**Notebook: nanobody variants against an HTH HARE-type domain protein**

The target is an HTH HARE-type domain-containing protein from Bacteroidota; the sequence may be a single domain of it. The binder is a nanobody of 126 residues.

Target sequence: MLNKLTLHEAIIEVLESKPGKKATTQEIASEINSKKLYIRKDKQQLPAYQVMMRTKLAKGRYHHLFDFMEPDIVKLKNIYTLK

Starting nanobody: QVQLQESGGGLVMTGGSLRLSCAVSGRISSRHFLAWFRQAPGKEREFVSGMSWATGSSYSADSVKDRFTISRDKTKNTVYLQMNSLKPEDTAVYYCAAVYAIIKDYVGKAEAYDYWGQGTQVTVSS

Computed backbone of the complex, before any changes:
């Protein structure tokens, strides 16, 4: 509970600032680690495969937020702000 | 992350009014979207009304749009649901929900919301 952001929220933060709102899983994990946007319970560095697991897999839970483009690119879908 | 706590539920007669409050704590940002859902016994949880935290732009389910109004007070970090002209079919547990970012097609879908309060009971009697 001590993280300010959940993992999927941290991924959103990273992708919103990227050209085309996309980046590789490795780029995303690296930025999350360097900015400490999300810290694992065991304090280990967030590996790229965990970004892939959350965005591509997780029983599709986050497919409404992300597109996964093989082999390793995550793209943020258009987030809607009501007028 | 955010935490949500509803209050203001109770028993009210048909035709009456009630205002629900949802206290928001934790980190709320300009992109957060807040909503009220309700669940009557034996029914699925259904969307009632929602709004952007930043702009205050909102919309409500057709069944309540002329009677219920969502609002928020940024200085108190609180979201409200003003319920007027209450009917027995409005009887339900009312939940406050929030999400960090929302996709338009998912505003009315409970699975899009990551944070939920415990719920407050509203009972409308004849």
């Amino acid at each position: 509970m001590l993280n300010k952001l959940t993992l999927h929220e941290a991924i959103i933060e990273v992708l919103e600032s990227k050209p085309g709102k996309k980046a590789t899983t490795q780029e995303i994990a690296s930025e999350i680690n360097s900015k400490k946007l999300y810290i694992r319970k065991d304090k280990q560095q967030l590996p790229a495969y965990q970004v892939m697991m959350r965005t591509k897999l997780a029983k599709g839970r986050y497919h409404h937020l992300f597109d996964f483009m093989e082999p390793d690119i995550v793209k943020l879908k258009n987030i809607y702000t009501l007028k | 992350q955010v935490q949500l706590q509803e209050s203001g539920g109770g028993l009210v007669m048909t035709g009456g009014s009630l205002r629900l409050s949802c206290a928001v704590s934790g980190r709320i940002s300009s992109r957060h979207f807040l909503a009220w859902f309700r669940q009557a016994p034996g029914k699925e949880r259904e969307f009632v009304s929602g709004m952007s935290w930043a702009t205050g732009s909102s919309y409500s389910a057709d069944s309540v749009k002329d009677r219920f109004t969502i609002s928020r007070d940024k200085t108190k970090n609180t979201v409200y649901l003003q319920m007027n002209s209450l009917k027995p079919e409005d009887t339900a547990v009312y939940y406050c929900a929030a999400v960090y970012a929302i996709i338009k097609d998912y505003v009315g879908k409970a699975e899009a919301y990551d944070y939920w309060g415990q719920g407050t009971q509203v009972t409308v009697s004849s």

Residues are numbered sequentially along each chain, not by an antibody scheme. Structures and binding effects alike were computed, by scoring interfaces that a model had generated; nothing was measured.

The site on the target combines helix residues, among them His8, Glu9, Ile12, Glu13, Glu16, His64 and Leu65, with a loop near the start of the chain (Asn3 to Thr6) and a stretch near its end (Lys77 to Lys83). It is acidic along one helix and greasy or aromatic elsewhere. In the starting nanobody, CDR3 supplied most of the contacts, Arg31 of CDR1 paired with Glu13 and Glu16, and Gln1 of the framework bonded to Asn3 and Lys4. This nanobody was the first baseline.

1. For the Y100N variant, the predicted binding affinity declined sharply, and the baseline stayed. The binder's Tyr100, in CDR3, had lain against the target's Leu5, Glu9 and Ile12 and hydrogen-bonded to Glu13. With Asn100 the model no longer placed the interface with confidence. Asparagine is polar but smaller and has no ring, so the loss of aromatic surface probably mattered.

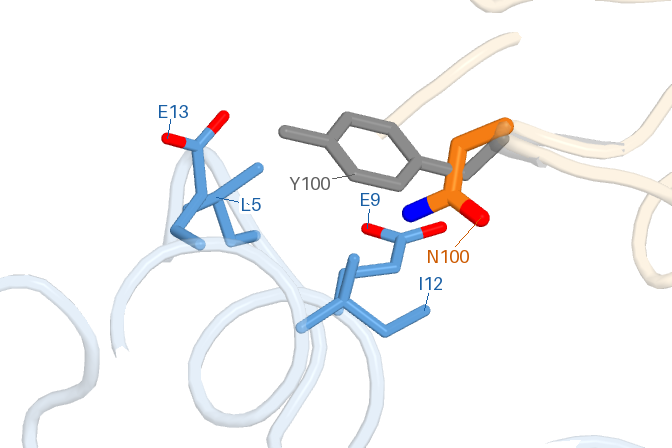
Close-up of Y100N laid onto the earlier design's pose, with the old side chain gray, the new one orange and target residues Leu5, Glu9, Ile12 and Glu13 blue. The close-ups each come from a single predicted structure, whose polar contacts are dashed; the text counts only contacts that most of the models share.

2. CDR3 change Y115R in the binder was predicted to weaken binding to the target greatly, so it was not kept. Tyr115 had hydrogen-bonded to the target's Glu9; for Arg115 no reliable interface was modelled. Arginine's positive charge might have seemed a match for Glu9, but it lacks tyrosine's pairing of ring and hydroxyl, which may be what this position needs.

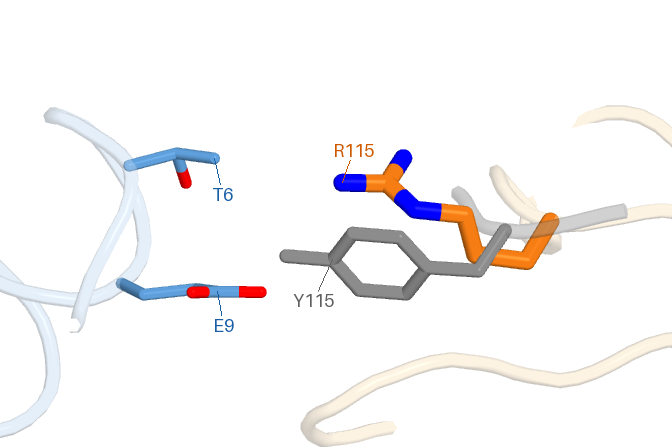
Close-up of Y115R, with target residues Thr6 and Glu9.

3. Seemingly, the K104R/A112T variant's computed affinity for the target was far lower than the baseline's, and the baseline stood. Both changes were in CDR3. Lys104 had rested against the target's Tyr80, while Ala112 had only a marginal contact with His64. Neither new residue was placed with confidence. K104R preserved the positive charge, so the old contacts do not explain the drop, and the two changes were not tested apart.

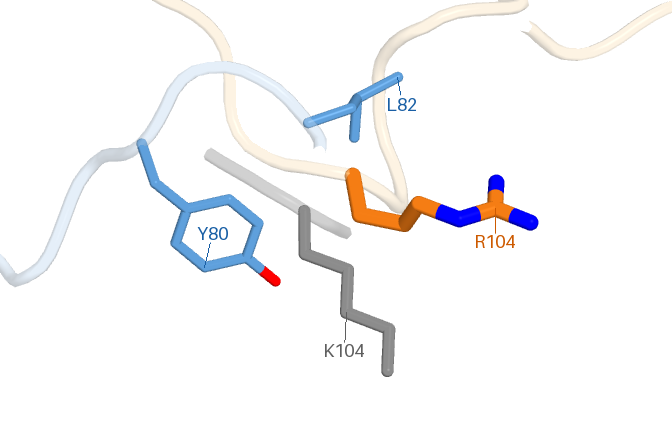
Close-up of K104R, with target residues Tyr80 and Leu82.

4. F33A in the binder was expected to leave affinity for the target about where it was, and the baseline was retained. Phe33, in CDR1, had touched the target's Leu82. Alanine made no lasting contact there, but the binder's Val107, in CDR3, moved into contact with Leu82. That replacement greasy contact may have offset the missing ring.

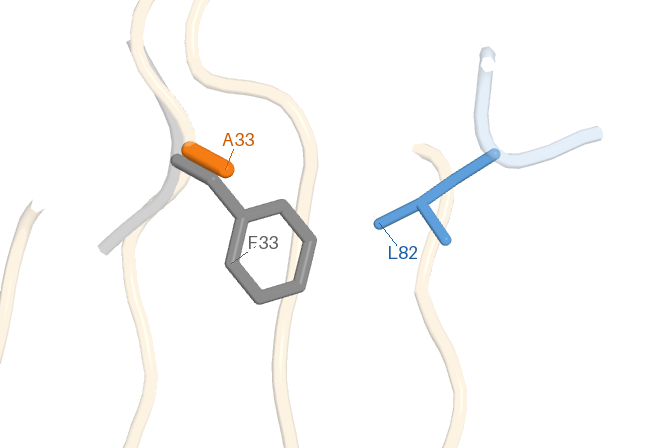
Close-up of F33A, with target residue Leu82.

5. For the R27K variant, the predicted binding affinity held roughly steady, and the baseline did not change. Arg27, in CDR1, lay against the target's Lys4 despite the like charge. Lys27 kept that contact, although the close approach of the two charges was no longer noted. Since both side chains are long and positive, a near-neutral result seems reasonable.

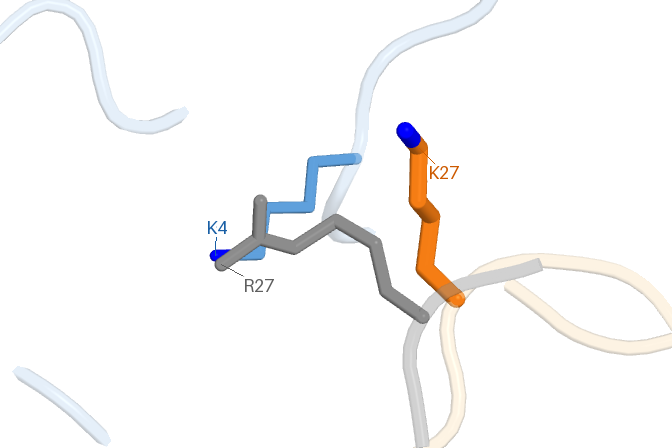
Close-up of R27K, with target residue Lys4.

6. CDR1 change F33Y together with CDR3 change I103P was predicted to strengthen binding to the target, and the pair became the new baseline. Tyr33 shifted from the target's Leu82 to Tyr80. Pro103 touched His64 and Leu65, where Ile103 had met Leu65, Lys77 and Ile79. Elsewhere in the binder, Ser57 gained a hydrogen bond to Tyr80 and lost its contact with Leu82, while the backbone of Glu111 bonded to Arg61. The added polar contacts may have helped, but the result cannot be divided between the two changes.

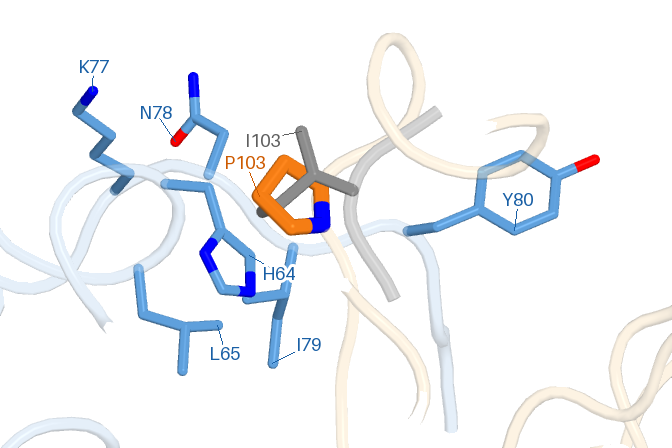
Close-up of I103P, with target residues His64, Leu65, Lys77, Asn78, Ile79 and Tyr80.

7. Seemingly, the A54V/A112Y variant had a lower modelled affinity for the target than the baseline, which was kept. Ala54, in CDR2, had grazed the target's Leu82, and Val54 held no stable contact. In CDR3, Tyr112 gained a fuller contact with His64, and Arg31 touched Glu16. Against that, Arg27 lost Lys4 and the backbone of Glu111 lost its bond to Arg61. Those losses may have outweighed the gains; which change caused them is unknown.

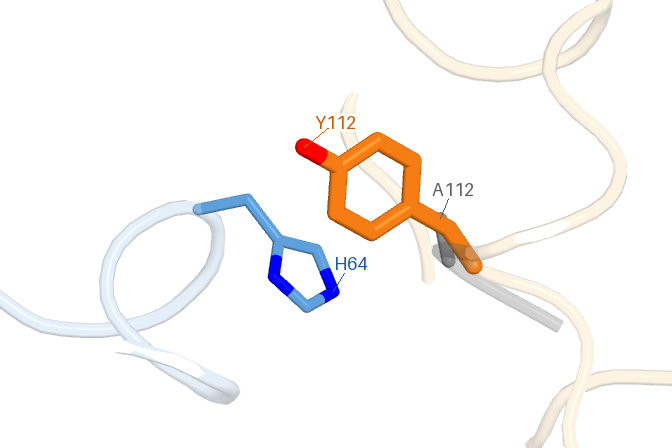
Close-up of A112Y, with target residue His64.

8. Y33P/I102L in the binder was expected to lower affinity for the target, so the baseline stood. In CDR1, Pro33 lost the contact Tyr33 had made with the target's Tyr80. In CDR3, Leu102 kept the backbone-to-backbone bonds with Tyr80. Ser57 exchanged its bond to Tyr80 for contacts with Lys83, the backbone of Lys104 bonded to Asn78, and that of Glu111 released Arg61. The missing aromatic contact at position 33 may have contributed, though the pair was not separated.

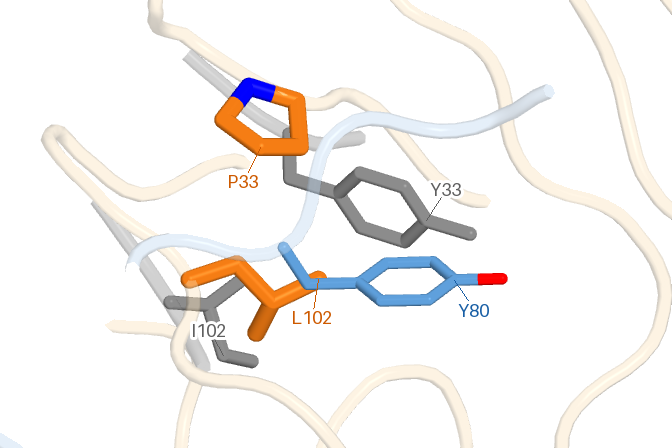
Close-up of I102L and Y33P, with target residue Tyr80.

9. For the E111L variant, the predicted binding affinity stayed about level, and the baseline was unchanged. Residue 111 sits in CDR3, where the backbone of Glu111 bonded to the target's Arg61. Leu111 retained that backbone bond, which does not depend on the side chain, and added a contact with His64. The extra greasy contact apparently brought little net benefit.

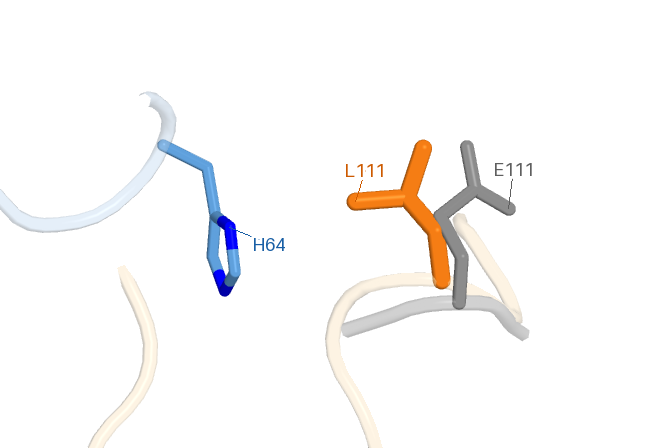
Close-up of E111L, with target residue His64.

10. CDR2 change T55V with CDR3 change Y106E was predicted to weaken binding to the target severely, and the pair was dropped. Thr55 had made only a slight contact with the target's Leu82, whereas Tyr106 had rested against His64. The model gave no trustworthy placement for either replacement. Glutamate removes the aromatic ring facing His64, a plausible cause, but the changes were made together and neither can be blamed alone.

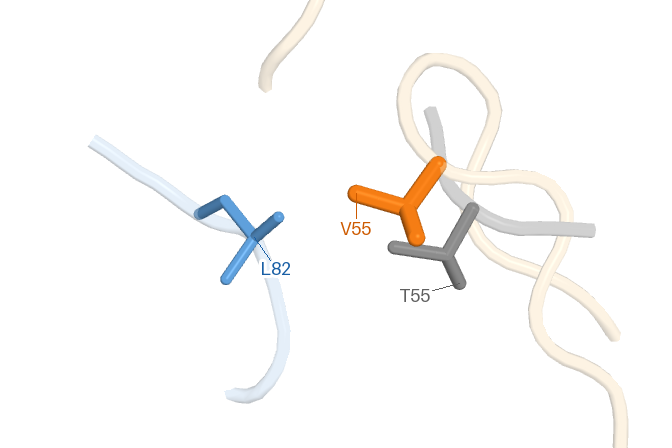
Close-up of T55V, with target residue Leu82.

11. Seemingly, the A101T/P103A variant's predicted affinity for the target was much lower than that of the baseline, which remained in place. Both residues are in CDR3. Ala101 had sat against the target's Ile12 and Ile79, and Pro103 against His64 and Leu65. No dependable interface was modelled afterwards. Threonine is larger and more polar than alanine, which may suit the two isoleucines poorly, while P103A trims a greasy side chain. Their shares remain unresolved.

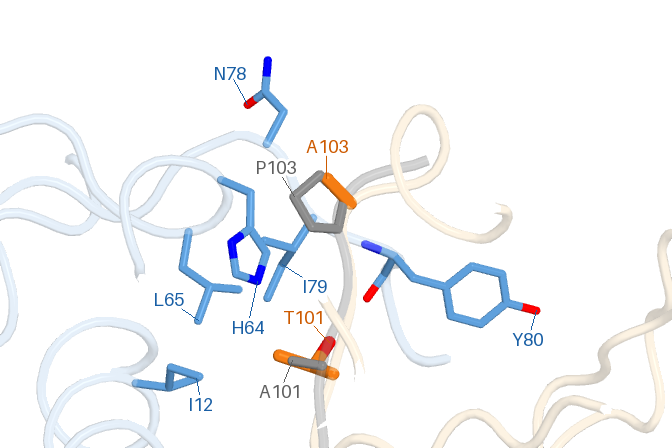
Close-up of P103A and A101T, with target residues Ile12, His64, Leu65, Asn78, Ile79 and Tyr80.

12. A54I/Y100R in the binder was expected to lower affinity for the target by a large margin, and the baseline was kept. Ala54, in CDR2, had made a faint contact with the target's Leu82. Tyr100, in CDR3, still held Leu5, Glu9, Ile12 and Glu13. The interface was not modelled with confidence after the changes. Arg100 offers charge to the two glutamates but no ring for the greasy neighbors, a likely weakness, though A54I may also have contributed.

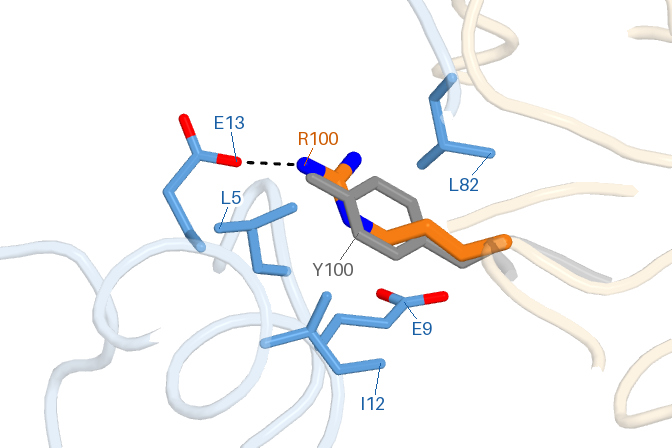
Close-up of Y100R, with target residues Leu5, Glu9, Ile12, Glu13 and Leu82.

13. For the P103L variant, the predicted binding affinity declined, and the baseline held. In CDR3, Leu103 kept contact with the target's His64 and reached Lys77 and Ile79, but lost Leu65. Arg31 gained a contact with Glu16, while Ser57 lost its hydrogen bond to Tyr80. Leucine is also greasy, so greasiness alone was seemingly not enough here; the lost Ser57 bond may be part of the reason.

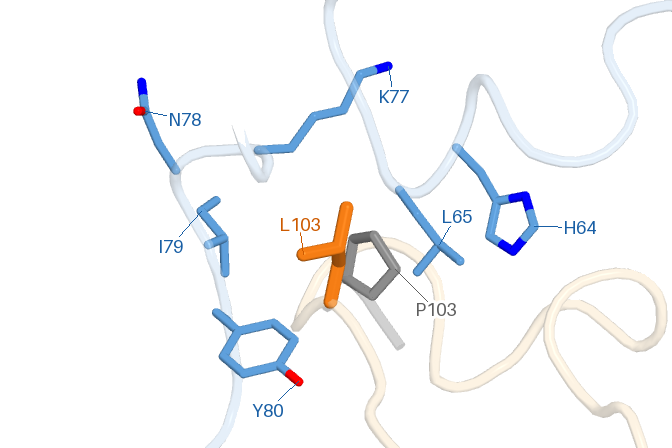
Close-up of P103L, with target residues His64, Leu65, Lys77, Asn78, Ile79 and Tyr80.

14. CDR1 change Y33M with CDR3 change E111K was predicted to leave binding to the target much as it was, and the baseline was not replaced. Met33 touched both Tyr80 and Leu82 of the target, while Lys111 made no steady contact, losing the backbone bond to Arg61. Ser52 and Ser57 met Leu82, and Val107 met Tyr80, but Ser57 gave up its bond to Tyr80. Greasy gains may have balanced polar losses.

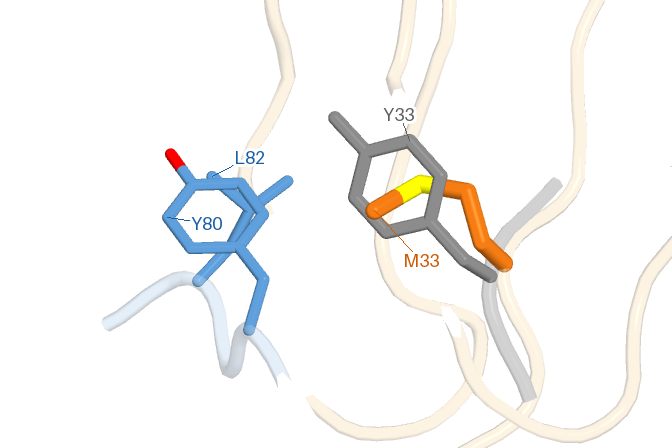
Close-up of Y33M, with target residues Tyr80 and Leu82.

15. Seemingly, the Y115F variant's computed affinity for the target was far lower than the baseline's, so the change was not retained. Tyr115, in CDR3, had hydrogen-bonded to the target's Glu9. Phe115 keeps the ring but lacks the hydroxyl, and the model could not settle on an interface. The hydroxyl therefore appears important, in line with the earlier result for Y115R.

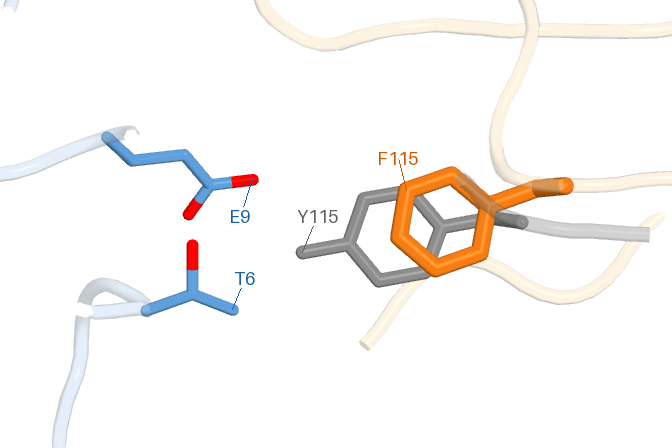
Close-up of Y115F, with target residues Thr6 and Glu9.

16. E111W in the binder was expected to raise affinity for the target, and this variant became the new baseline. In CDR3, Trp111 kept the backbone bond to the target's Arg61 and added a side-chain contact with His64. Leu111 had made the same kinds of contact without a clear gain, so tryptophan's larger, aromatic surface may be what helped.

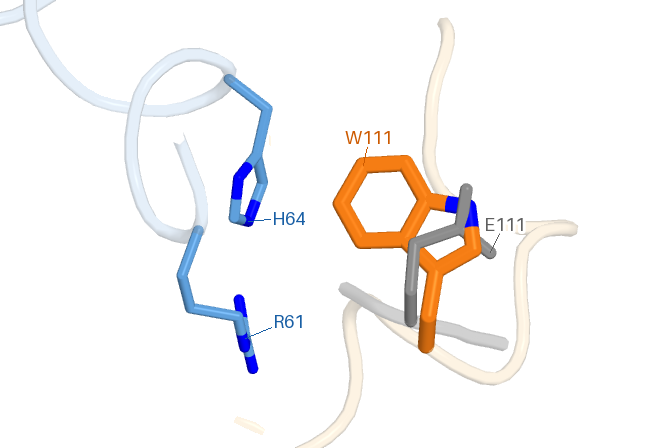
Close-up of E111W, with target residues Arg61 and His64.

17. For the D114H variant, the predicted binding affinity fell steeply, and the baseline stayed. Asp114, in CDR3, had hydrogen-bonded to the target's His8 and formed a salt bridge with Arg61, despite sitting near the like-charged Glu9. His114 kept the bond to His8 and gained further contact with it, but the salt bridge was gone, as was Trp111's backbone bond to Arg61. Losing the negative charge opposite Arg61 is the likeliest explanation.

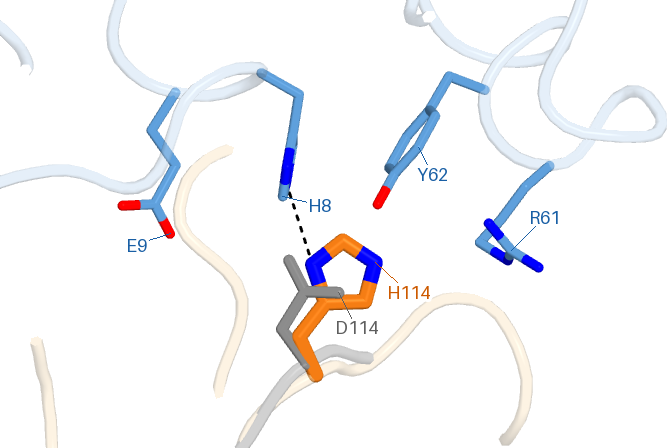
Close-up of D114H, with target residues His8, Glu9, Arg61 and Tyr62.

18. CDR3 change Y100A in the binder was predicted to weaken binding to the target drastically, and it was set aside. Tyr100 had again been in contact with Leu5, Glu9 and Ile12, with its hydrogen bond to Glu13. Ala100 left no confidently modelled interface. Alanine removes both ring and hydroxyl, so this agrees with the Y100N result without showing which part matters more.

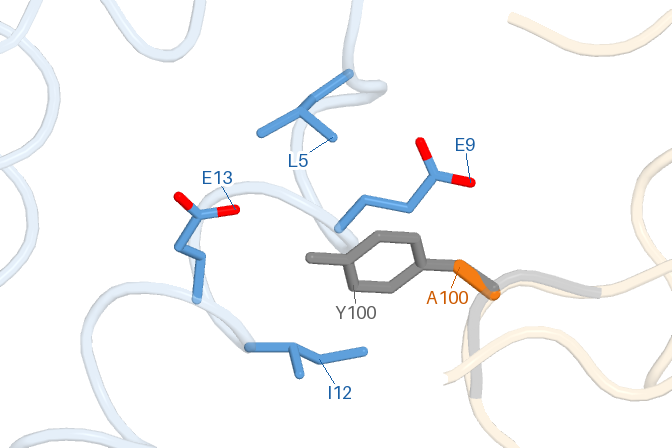
Close-up of Y100A, with target residues Leu5, Glu9, Ile12 and Glu13.

19. Seemingly, the S52I/V107I variant's predicted affinity for the target was higher than that of the baseline, and it was carried forward. In CDR2, Ser52 had hardly reached the target's Leu82, whereas Ile52 touched Tyr80 and Thr81. In CDR3, Val107's slight contact with Tyr80 became a firm one with Ile107. More greasy surface around Tyr80 probably helped, though the two changes were not separated.

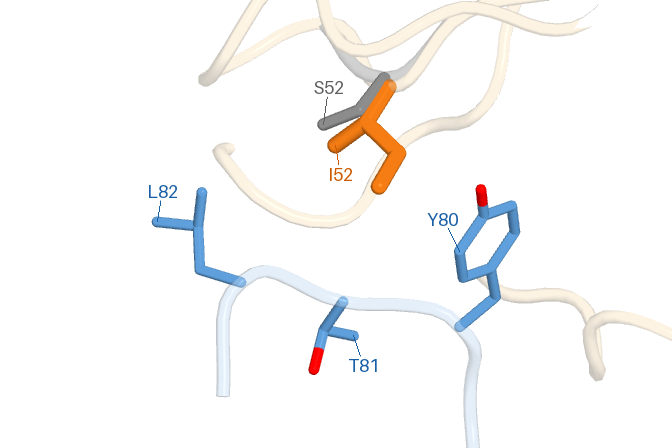
Close-up of S52I, with target residues Tyr80, Thr81 and Leu82.

This last baseline was the best design overall, predicted to bind far better than the starting nanobody. It carries F33Y, S52I, I103P, V107I and E111W.

Final nanobody: QVQLQESGGGLVMTGGSLRLSCAVSGRISSRHYLAWFRQAPGKEREFVSGMIWATGSSYSADSVKDRFTISRDKTKNTVYLQMNSLKPEDTAVYYCAAVYAIPKDYIGKAWAYDYWGQGTQVTVSS

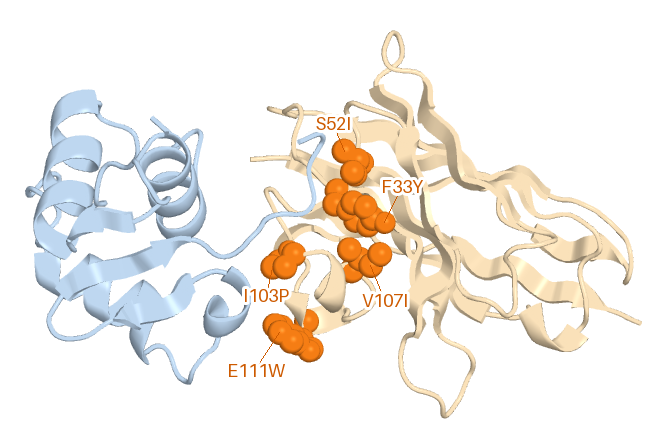
The whole final complex, with the target pale blue, the binder pale orange and the side chains that differ from the start shown as orange spheres.

What the predictions favor for this target is a CDR3 with two tyrosines left in place. Position 100 needs tyrosine against Leu5, Glu9, Ile12 and Glu13: asparagine and alanine each failed alone, and arginine failed alongside another change. Position 115 needs tyrosine's hydroxyl near Glu9, as neither phenylalanine nor arginine would do. Position 114 favors a negative charge facing Arg61; histidine was a poor substitute.

Around His64, a broad aromatic residue at 111 looked best, with leucine roughly neutral. Proline suited position 103 better than leucine, while alanine there failed only in a pair. Tyr106 also meets His64, and glutamate is best avoided there, though that evidence comes from a paired change. The same caution applies to enlarging Ala101 or altering Lys104.

Around Tyr80, isoleucine at 52 and 107 was favored as a pair. Position 33 was more tolerant: tyrosine came in with a favorable pair, alanine was neutral in the starting design, methionine was neutral in a pair, and proline appeared in a weaker one. At position 27, lysine served about as well as arginine. Arg27 and Arg31 finish paired with Glu13 and Glu16, so positive charge in CDR1 suits this acidic helix, although no variant tested its removal.